# Antibody substitutions against a DUF4926 domain-containing protein

The target is a DUF4926 domain-containing protein from Mycobacteriaceae.

Target sequence: MKAREWDSVVLTVDVPGAFRDNIPKGTTGVVIEAYEQPTEGYAVDVSIPDESSLSGFQYDNVILYPDQFDVVPTDSP

Starting antibody Fv, numbered sequentially along each chain: VH: QVQLVQSGAEVKKPGASVKVSCKASGYRFTVYYINWVRQAPGQGLEWMGNIHAGDGETNYNEKFKNRVTMTRDTSTSTVYMELSSLRSEDTAVYYCARGTVGFFQYWGQGTLVTVSS VL: DIVMTQSPDSLAVSLGERATINCKSSQSLLFSGGRINRLTWYQQKPGQPPKLLIYWGSIRASGVPDRFSGSGSGTDFTLTISSLQAEDVAVYYCQNFRKGRATFGGGTKVEIK

Computed backbone of the complex, before any changes:
């Protein structure tokens, strides 16, 4: 498995989202579930910068495959 | 492990409001959406909307947009759904469900709301 | 606005026989470059919340017996119970999730013949 639950990741390609047609390369997120079937895959909660929203962000849950993200260190306490 | 526990049944008159709670445990609350789905007696399932538990971002079904408010309290890991201007057709069981990428794996036990004169 | 149509509305099947439930959507549910159908099947018994059976068209949820299988793609989907057991008496719902909205089929009641 390329990643574990709670790993931080960054998208290396554009992917479709649950709430929107496209989530761009460079979007960051957190792995919330890892799947072995039908193939290695990951549910990720992504944070999308959006100045028009109250929080400054919109969110989505996406499925990522190993070739669609890089794992990044989450070393902030 | 993962549990969603809802508040108890309520009886309301037309025109009143109801606020249903959904307390989550057994997982990291702030990175998931909580969805609300209702089911009128003998009828199918109807999605009302969801809320991102981390920052309170909401997405509502247009049918309920002017009458529903969803909120959360991260200190108690609880989501709330308030439906105002109740009508008899709002009589239903109201469920909270944790969604992951288009499917709802964990469901609350349901809350019966009865709207009658 | 996606319409989900389930058939039949009710189904009576002898123990050990096959039950087949169909779900048709008004629009294709294929996403992620044709990798995923956003179609889910739930089982609901009286007085209980729905229980997840199948997600992404064909993947069994954890703990779901092998006799349950999902098939189909795009707009036409099938839930199959290969050998009906007494505990499978329930209402079955299909569900899609598209553009931030979930839509459910009308349900199929499965009974023992």
């Amino acid at each position: 498995m390329k990643a574990r639950e709670w790993d931080s990741v960054v998208l290396t390609v554009d992917v479709p989202g649950a709430f929107r047609d496209n989530i761009p390369k460079g979007t960051t997120g957190v792995v919330i579930e890892a799947y072995e079937q039908p193939t290695e895959g990951y549910a990720v909660d992504v944070s999308i910068p959006d100045e028009s929203s109250l929080s400054g962000f919109q969110y989505d849950n996406v499925i990522l495959y190993p070739d669609q993200f890089d794992v990044v260190p989450t070393d902030s306490p | 492990q993962v549990q969603l526990v809802q508040s108890g049944a309520e009886v309301k008159k037309p025109g009143a409001s109801v606020k249903v709670s959904c307390k989550a445990s057994g997982y990291r609350f702030t990175v998931y959406y909580i969805n609300w789905v209702r089911q009128a007696p003998g009828q199918g399932l109807e999605w009302m909307g969801n809320i991102h538990a981390g920052d309170g971002e909401t997405n509502y079904n247009e049918k309920f947009k002017n009458r529903v408010t969803m909120t959360r309290d991260t200190s108690t890991s609880t989501v709330y759904m308030e439906l105002s201007s109740l009508r008899s057709e709002d009589t239903a069981v109201y469920y909270c469900a944790r969604g992951t990428v288009g499917f709802f794996q964990y469901w609350g036990q349901g809350t019966l709301v009865t709207v009658s004169s | 606005d996606i319409v989900m149509t389930q058939s039949p509305d009710s189904l009576a099947v002898s123990l050990g026989e096959r039950a087949t439930i169909n779900c048709k959507s008004s629009q294709s549910l294929l996403f992620s470059g044709g990798r995923i159908n956003r179609l889910t099947w739930y089982q609901q018994k009286p007085g209980q919340p729905p229980k997840l059976l199948i997600y992404w068209g064909s993947i069994r949820a954890s703990g779901v017996p092998d006799r349950f299988s999902g098939s189909g793609s795009g707009t036409d989907f099938t839930l199959t119970i290969s050998s009906l057991q007494a505990e499978d008496v329930a209402v079955y719902y299909c569900q899609n999730f598209r553009k931030g909205r979930a839509t459910f089929g009308g349900g199929t009641k499965v009974e023992i013949k």

All structures and binding effects here are model predictions, so experiments might show something different.

1. Could heavy-chain Gly99Phe boost the antibody's affinity for the target? Yes, it is predicted to boost binding. Glycine at this CDR-H3 position only grazes the target's Asn61, whereas phenylalanine packs against both Asn61 and the target's Ala18. Nearby, heavy-chain Val101 gains contact with target Tyr35 and a backbone hydrogen bond to Asn61, although heavy-chain Tyr33 loses its packing on Asn61. The ring probably fills space that glycine leaves empty. This candidate becomes the running best.

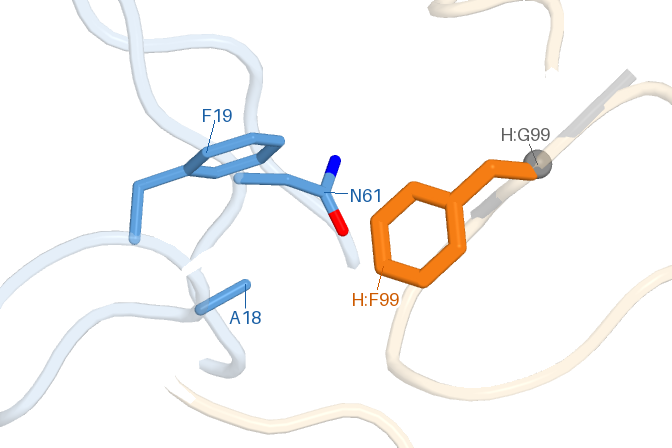
Heavy-chain Gly99Phe, with the old residue in gray, the new one in orange and target Ala18, Phe19 and Asn61 in blue. Dashes in these pictures mark polar contacts in a single prediction; the text follows the consensus of the predictions, so the two can differ.

2. Does heavy-chain Asp55Leu affect how the antibody binds? It seems to: predicted binding weakens. In CDR-H2, aspartate hydrogen-bonds to the target's Ser55 and rests against its Tyr59. Leucine keeps only the Tyr59 contact, and among other shifts, heavy-chain His52 stops packing on that tyrosine. The likely cost is a polar interaction that a hydrocarbon side chain cannot replace, so aspartate stays.

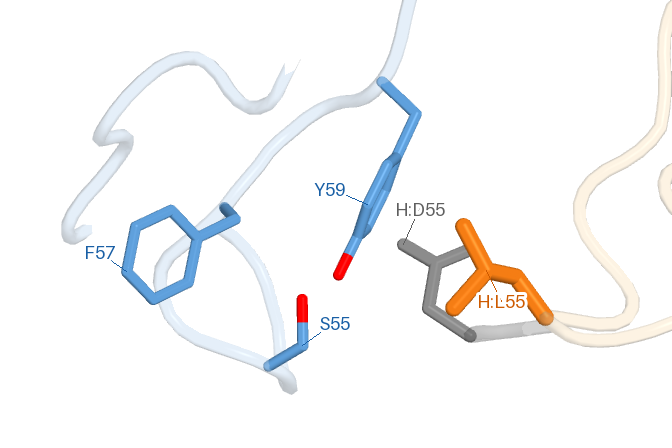
Heavy-chain Asp55Leu beside target Ser55, Phe57 and Tyr59.

3. What would you expect light-chain Gly100Pro to do to the strength of binding, if anything? Weaken it greatly, according to the prediction. This CDR-L3 glycine shares a backbone hydrogen bond with the target's Ala18. With proline, the complex cannot be modelled reliably, so there are no new contacts to compare. Proline's ring may force the loop into an unsuitable shape, but that is conjecture. The substitution is dropped.

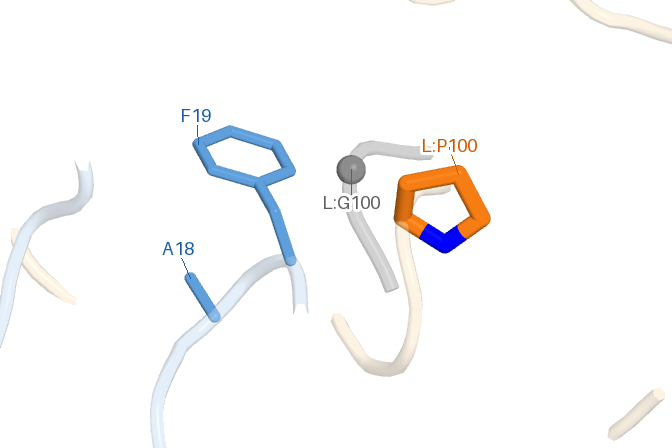
Light-chain Gly100Pro with target Ala18 and Phe19.

4. How does light-chain Ile36Pro look for binding? Unremarkable, with predicted binding about the same. Isoleucine in CDR-L1 lies against the target's Ile63, and proline does too, while light-chain Phe31 picks up contact with target Pro16. Either nonpolar side chain seems adequate here, and the loop apparently tolerates proline's rigidity. The running best keeps isoleucine.

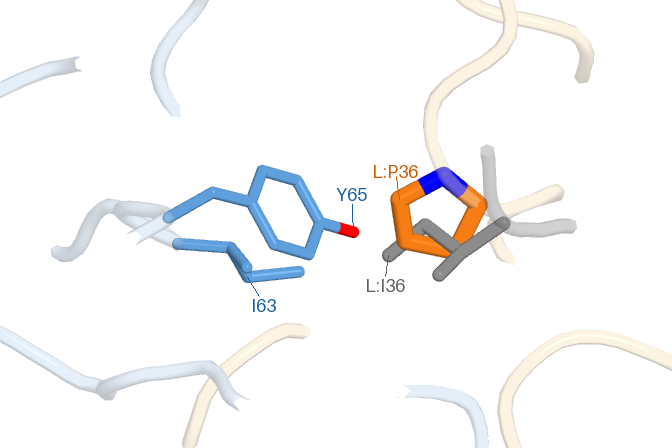
Light-chain Ile36Pro near target Ile63 and Tyr65.

5. Is binding better after heavy-chain Phe103Tyr, or not? Better, yes, as modelled. Phenylalanine in CDR-H3 hardly reaches the target's Tyr35, but tyrosine both packs against it and hydrogen-bonds to it. Other gains include a hydrogen bond from heavy-chain Glu57 to the backbone of target Tyr59, while light-chain Arg35 and Lys99 lose salt bridges to target Asp67 and Asp21, respectively. The added hydroxyl plausibly secures the ring against its partner. Tyrosine is carried forward.

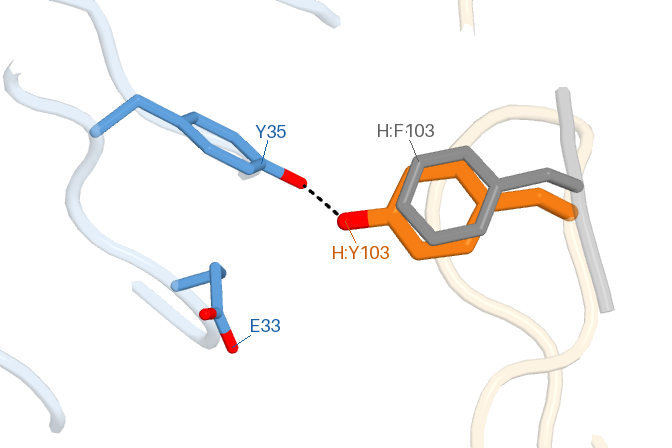
Heavy-chain Phe103Tyr with target Glu33 and Tyr35.

6. How does the light-chain Lys99Arg candidate stack up against the running best? Behind it in predicted binding. Both residues make a backbone hydrogen bond from CDR-L3 to the target's Ala18, and arginine adds a salt bridge to its Asp21. Elsewhere, heavy-chain Tyr32 loses contact with target Trp6, and heavy-chain Val101 trades packing on target Asn61 and Val62 for Tyr35. Those losses may outweigh the salt bridge, though the local contacts do not explain the decline. Lysine stays.

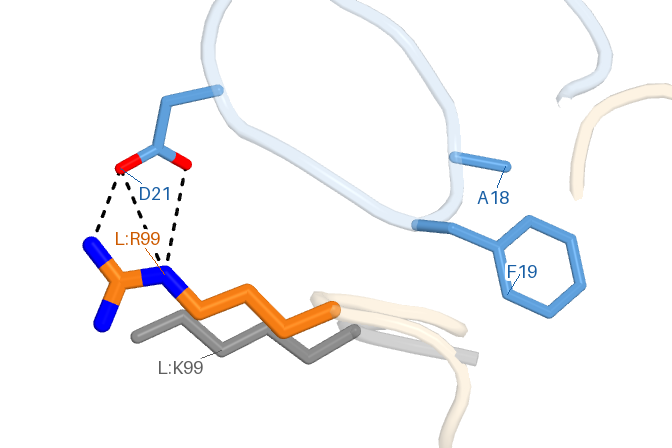
Light-chain Lys99Arg beside target Ala18, Phe19 and Asp21.

7. Could heavy-chain Thr100Val strengthen the antibody's hold on the target? Yes, computed binding improves. Threonine in CDR-H3 only brushes the target's Ile32, Glu33, Tyr35, Ala43 and Asn61. Valine is similar in shape, with a methyl in place of the hydroxyl, and settles against Ile32, suggesting that this spot prefers a nonpolar group. Contacts with target Trp6 also rearrange: heavy-chain Tyr27 packs there in place of heavy-chain Val31, and heavy-chain Tyr32 switches from packing to hydrogen bonding. Valine joins the running best.

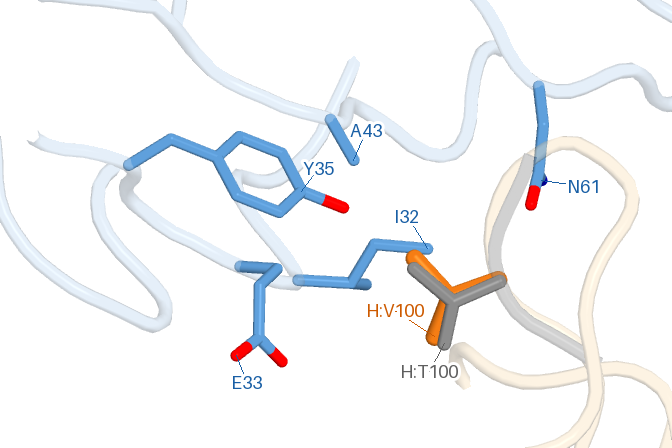
Heavy-chain Thr100Val among target Ile32, Glu33, Tyr35, Ala43 and Asn61.

8. Does light-chain Lys99Arg affect binding now that heavy-chain Val100 is in place? It doesn't appear to, as the prediction is about level. Arginine again keeps the backbone bond to target Ala18 and adds the salt bridge to target Asp21, while light-chain Trp56 loses contact with target Pro38. In neither setting does the charge pair bring a net gain, perhaps because water competes for both partners. Lysine is retained.

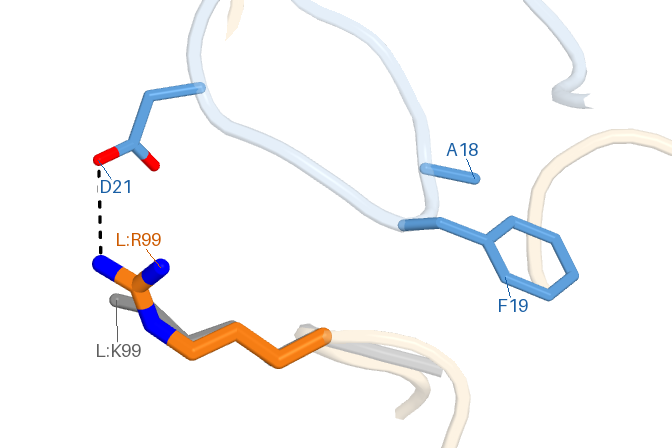
Light-chain Lys99Arg with target Ala18, Phe19 and Asp21.

9. What would you expect heavy-chain Val100Asn to do to binding? The prediction is that it weakens it. Asparagine gives up valine's packing on the target's Ile32 and forms hydrogen bonds to its Glu33 and Tyr35. Heavy-chain Tyr27 and Tyr32 also lose their interactions with target Trp6. A polar group must shed water to enter an interface, and the new bonds may not repay that cost. Valine, favored over both threonine and asparagine, remains.

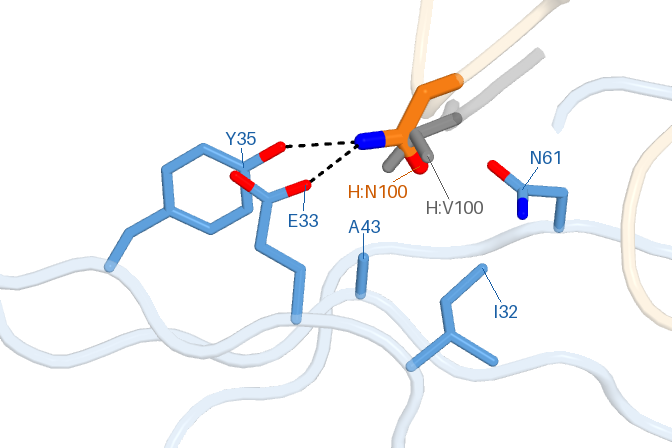
Heavy-chain Val100Asn among target Ile32, Glu33, Tyr35, Ala43 and Asn61.

10. How does heavy-chain Tyr32Trp look for binding? Very poor; predicted binding deteriorates sharply. This CDR-H1 tyrosine packs against the target's Ile32 and hydrogen-bonds to that residue's backbone and to target Trp6. Tryptophan lies against Ile32 and target Glu33 but makes neither bond. Although heavy-chain Arg98 gains a salt bridge to Glu33, the larger ring seems a poor replacement for tyrosine's well-placed hydroxyl. The candidate is set aside.

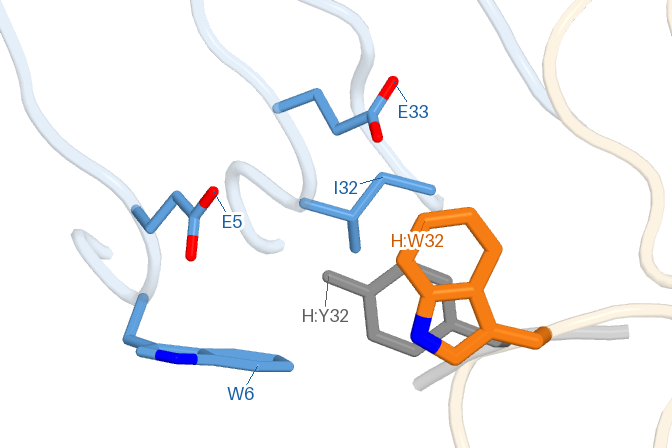
Heavy-chain Tyr32Trp near target Glu5, Trp6, Ile32 and Glu33.

11. Is binding better after heavy-chain Phe99Val, or not? It is not, and is predicted to be far worse. In the running best, phenylalanine contacts the target's Ala18, Phe19 and Asn61, while valine scarcely reaches even Asn61. As with glycine, the side chain seems too small to span the gap between the target's loop and strand, so being nonpolar is probably not enough. Phenylalanine stays.

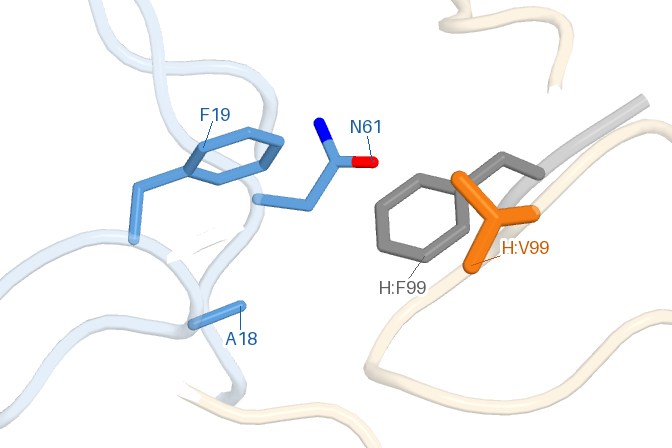
Heavy-chain Phe99Val with target Ala18, Phe19 and Asn61.

12. How does the heavy-chain Tyr32Arg candidate compare with the running best? Far behind it in modelled binding. Arginine preserves the packing and backbone hydrogen bond at target Ile32 and adds a salt bridge to target Glu33. However, the bond to target Trp6 disappears, and heavy-chain Val100 shifts from Ile32 to Glu33. Together with the tryptophan result, this suggests that tyrosine's shape and its link to Trp6 matter more than added bulk or charge. Tyrosine is kept.

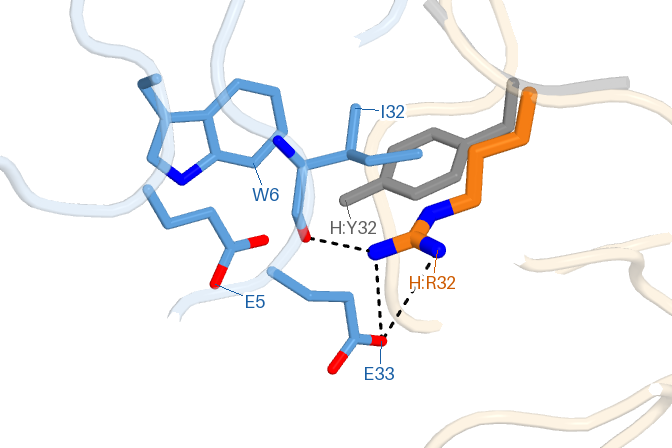
Heavy-chain Tyr32Arg near target Glu5, Trp6, Ile32 and Glu33.

13. Could light-chain Ser32Glu boost affinity? No, binding is expected to stay about level. Serine in CDR-L1 just skims the target's Pro16, while the longer glutamate packs against Pro16 and target Ile63. The backbone bond from light-chain Gly100 to target Ala18, which comes and goes between models, also reappears. The added contacts bring no clear benefit, for reasons the structure leaves unclear, and serine stays.

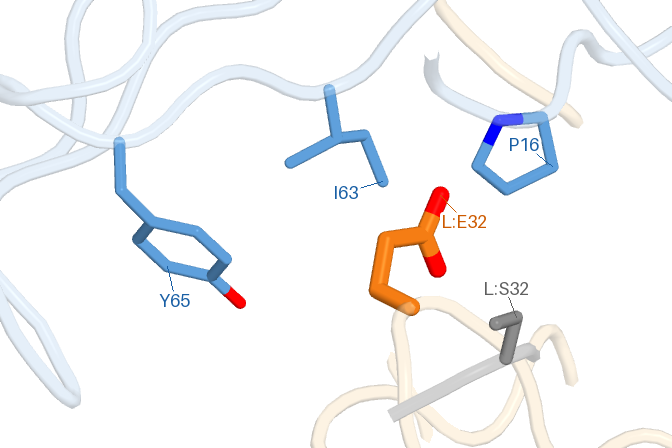
Light-chain Ser32Glu beside target Pro16, Ile63 and Tyr65.

14. Does light-chain Phe31Lys change how well the antibody binds? Not appreciably, according to the prediction. Phenylalanine in CDR-L1 rests on the target's Pro16, whereas lysine hydrogen-bonds to the backbone of its Gly17. One interaction may offset the other, or neither may contribute much. The running best is unchanged.

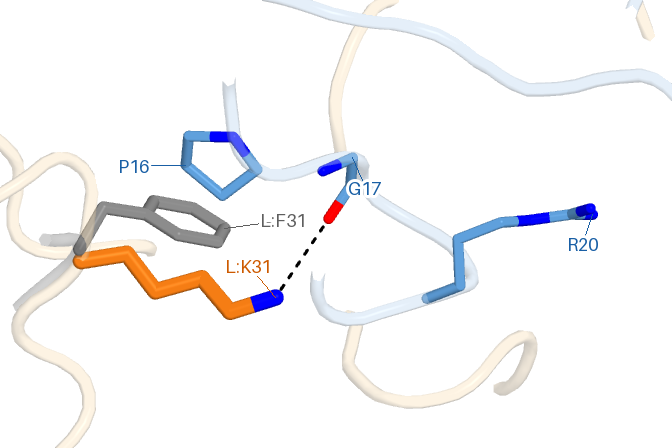
Light-chain Phe31Lys with target Pro16, Gly17 and Arg20.

15. What, if anything, should heavy-chain Tyr33Glu do to the strength of binding? It is predicted to weaken it severely. This CDR-H1 tyrosine packs against the target's Phe19 and Tyr59 and hydrogen-bonds to the latter's backbone. Glutamate retains only the Phe19 contact and brings a negative charge close to target Asp45. Lost aromatic packing and charge repulsion probably both contribute, and the substitution is not kept.

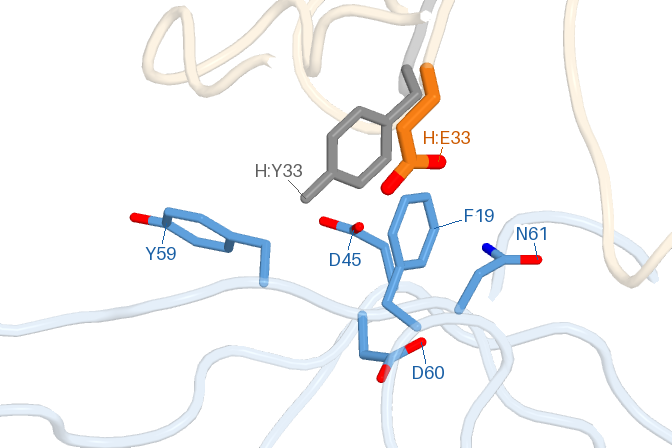
Heavy-chain Tyr33Glu among target Phe19, Asp45, Tyr59, Asp60 and Asn61.

16. How does heavy-chain Tyr33Trp look for binding? Promising: predicted binding improves. Tryptophan keeps the packing against target Phe19 and Tyr59 while giving up the hydrogen bond to the Tyr59 backbone. Light-chain Gly100 also regains its backbone bond to target Ala18. Read alongside glutamate, this suggests that a broad aromatic surface matters more here than tyrosine's hydroxyl. This candidate becomes the running best.

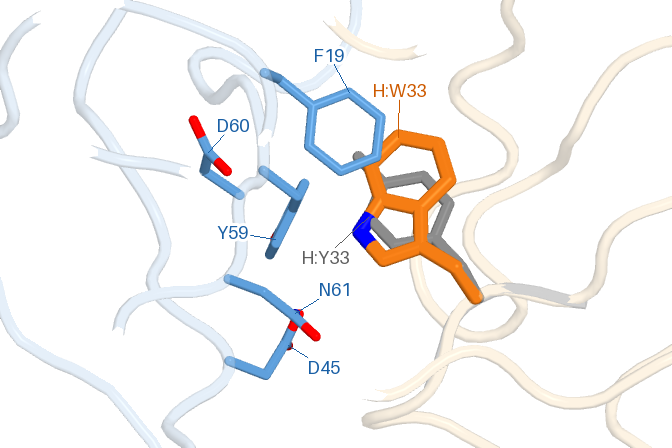
Heavy-chain Tyr33Trp among target Phe19, Asp45, Tyr59, Asp60 and Asn61.

17. Is binding better after light-chain Gly100Ile, or not? Not better; it is computed to be about the same. Isoleucine exchanges the backbone bond to target Ala18 for packing on target Phe19. Light-chain Phe97 and Lys99 also lose their contacts with Ala18, while light-chain Arg38 moves its hydrogen bond there from target Gly17. Neither glycine nor its bond seems essential, which points to backbone restriction as proline's problem at this position. Glycine is retained.

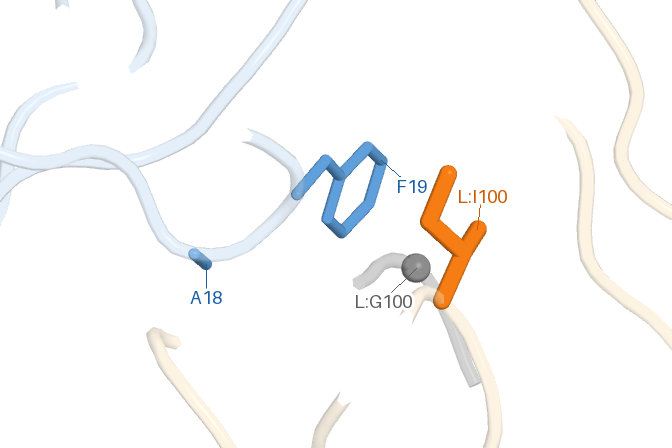
Light-chain Gly100Ile with target Ala18 and Phe19.

The overall best is candidate 16, which combines heavy-chain Tyr33Trp, Gly99Phe, Thr100Val and Phe103Tyr with the original light chain. It is predicted to bind far better than the starting design, and its interface is modelled with confidence.

Final sequence: VH: QVQLVQSGAEVKKPGASVKVSCKASGYRFTVYWINWVRQAPGQGLEWMGNIHAGDGETNYNEKFKNRVTMTRDTSTSTVYMELSSLRSEDTAVYYCARFVVGYFQYWGQGTLVTVSS VL: DIVMTQSPDSLAVSLGERATINCKSSQSLLFSGGRINRLTWYQQKPGQPPKLLIYWGSIRASGVPDRFSGSGSGTDFTLTISSLQAEDVAVYYCQNFRKGRATFGGGTKVEIK

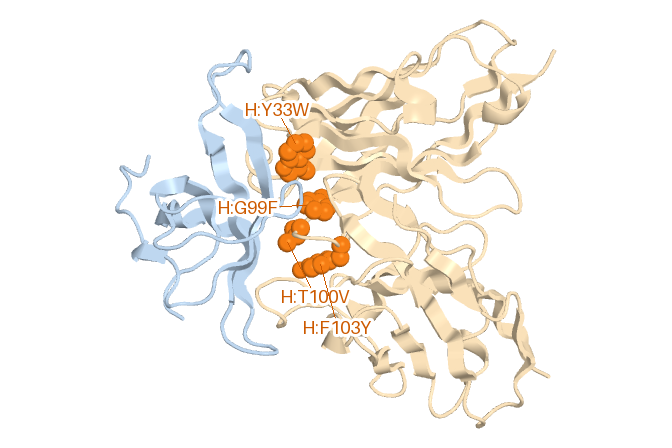
The whole final complex, with the target in pale blue, the antibody in pale orange and the substituted side chains as orange spheres.

Against this target, the predictions favor close aromatic and nonpolar packing from the heavy chain, supported by well-placed hydrogen bonds. They prefer large rings at heavy-chain positions 33 and 99: tryptophan against target Phe19 and Tyr59, and phenylalanine against target Ala18, Phe19 and Asn61. Heavy-chain position 100 does best with nonpolar valine on target Ile32, beside heavy-chain Val101, which covers the target strand from Asn61 to Ile63. Hydrogen bonding appears valuable from heavy-chain Tyr32 to target Trp6 and Ile32, from heavy-chain Tyr103 to target Tyr35, and from heavy-chain Asp55 to target Ser55. Light-chain positions 31, 32 and 36 accept the substitutions tried without clear gain.

The predictions argue against shrinking heavy-chain Phe99, making heavy-chain Val100 polar or Asp55 nonpolar, replacing heavy-chain Tyr32 with tryptophan or arginine, placing an acid at heavy-chain position 33 near target Asp45, and putting proline at light-chain position 100. They also give little reason to pursue an extra salt bridge or hydrogen bond at the expense of existing packing.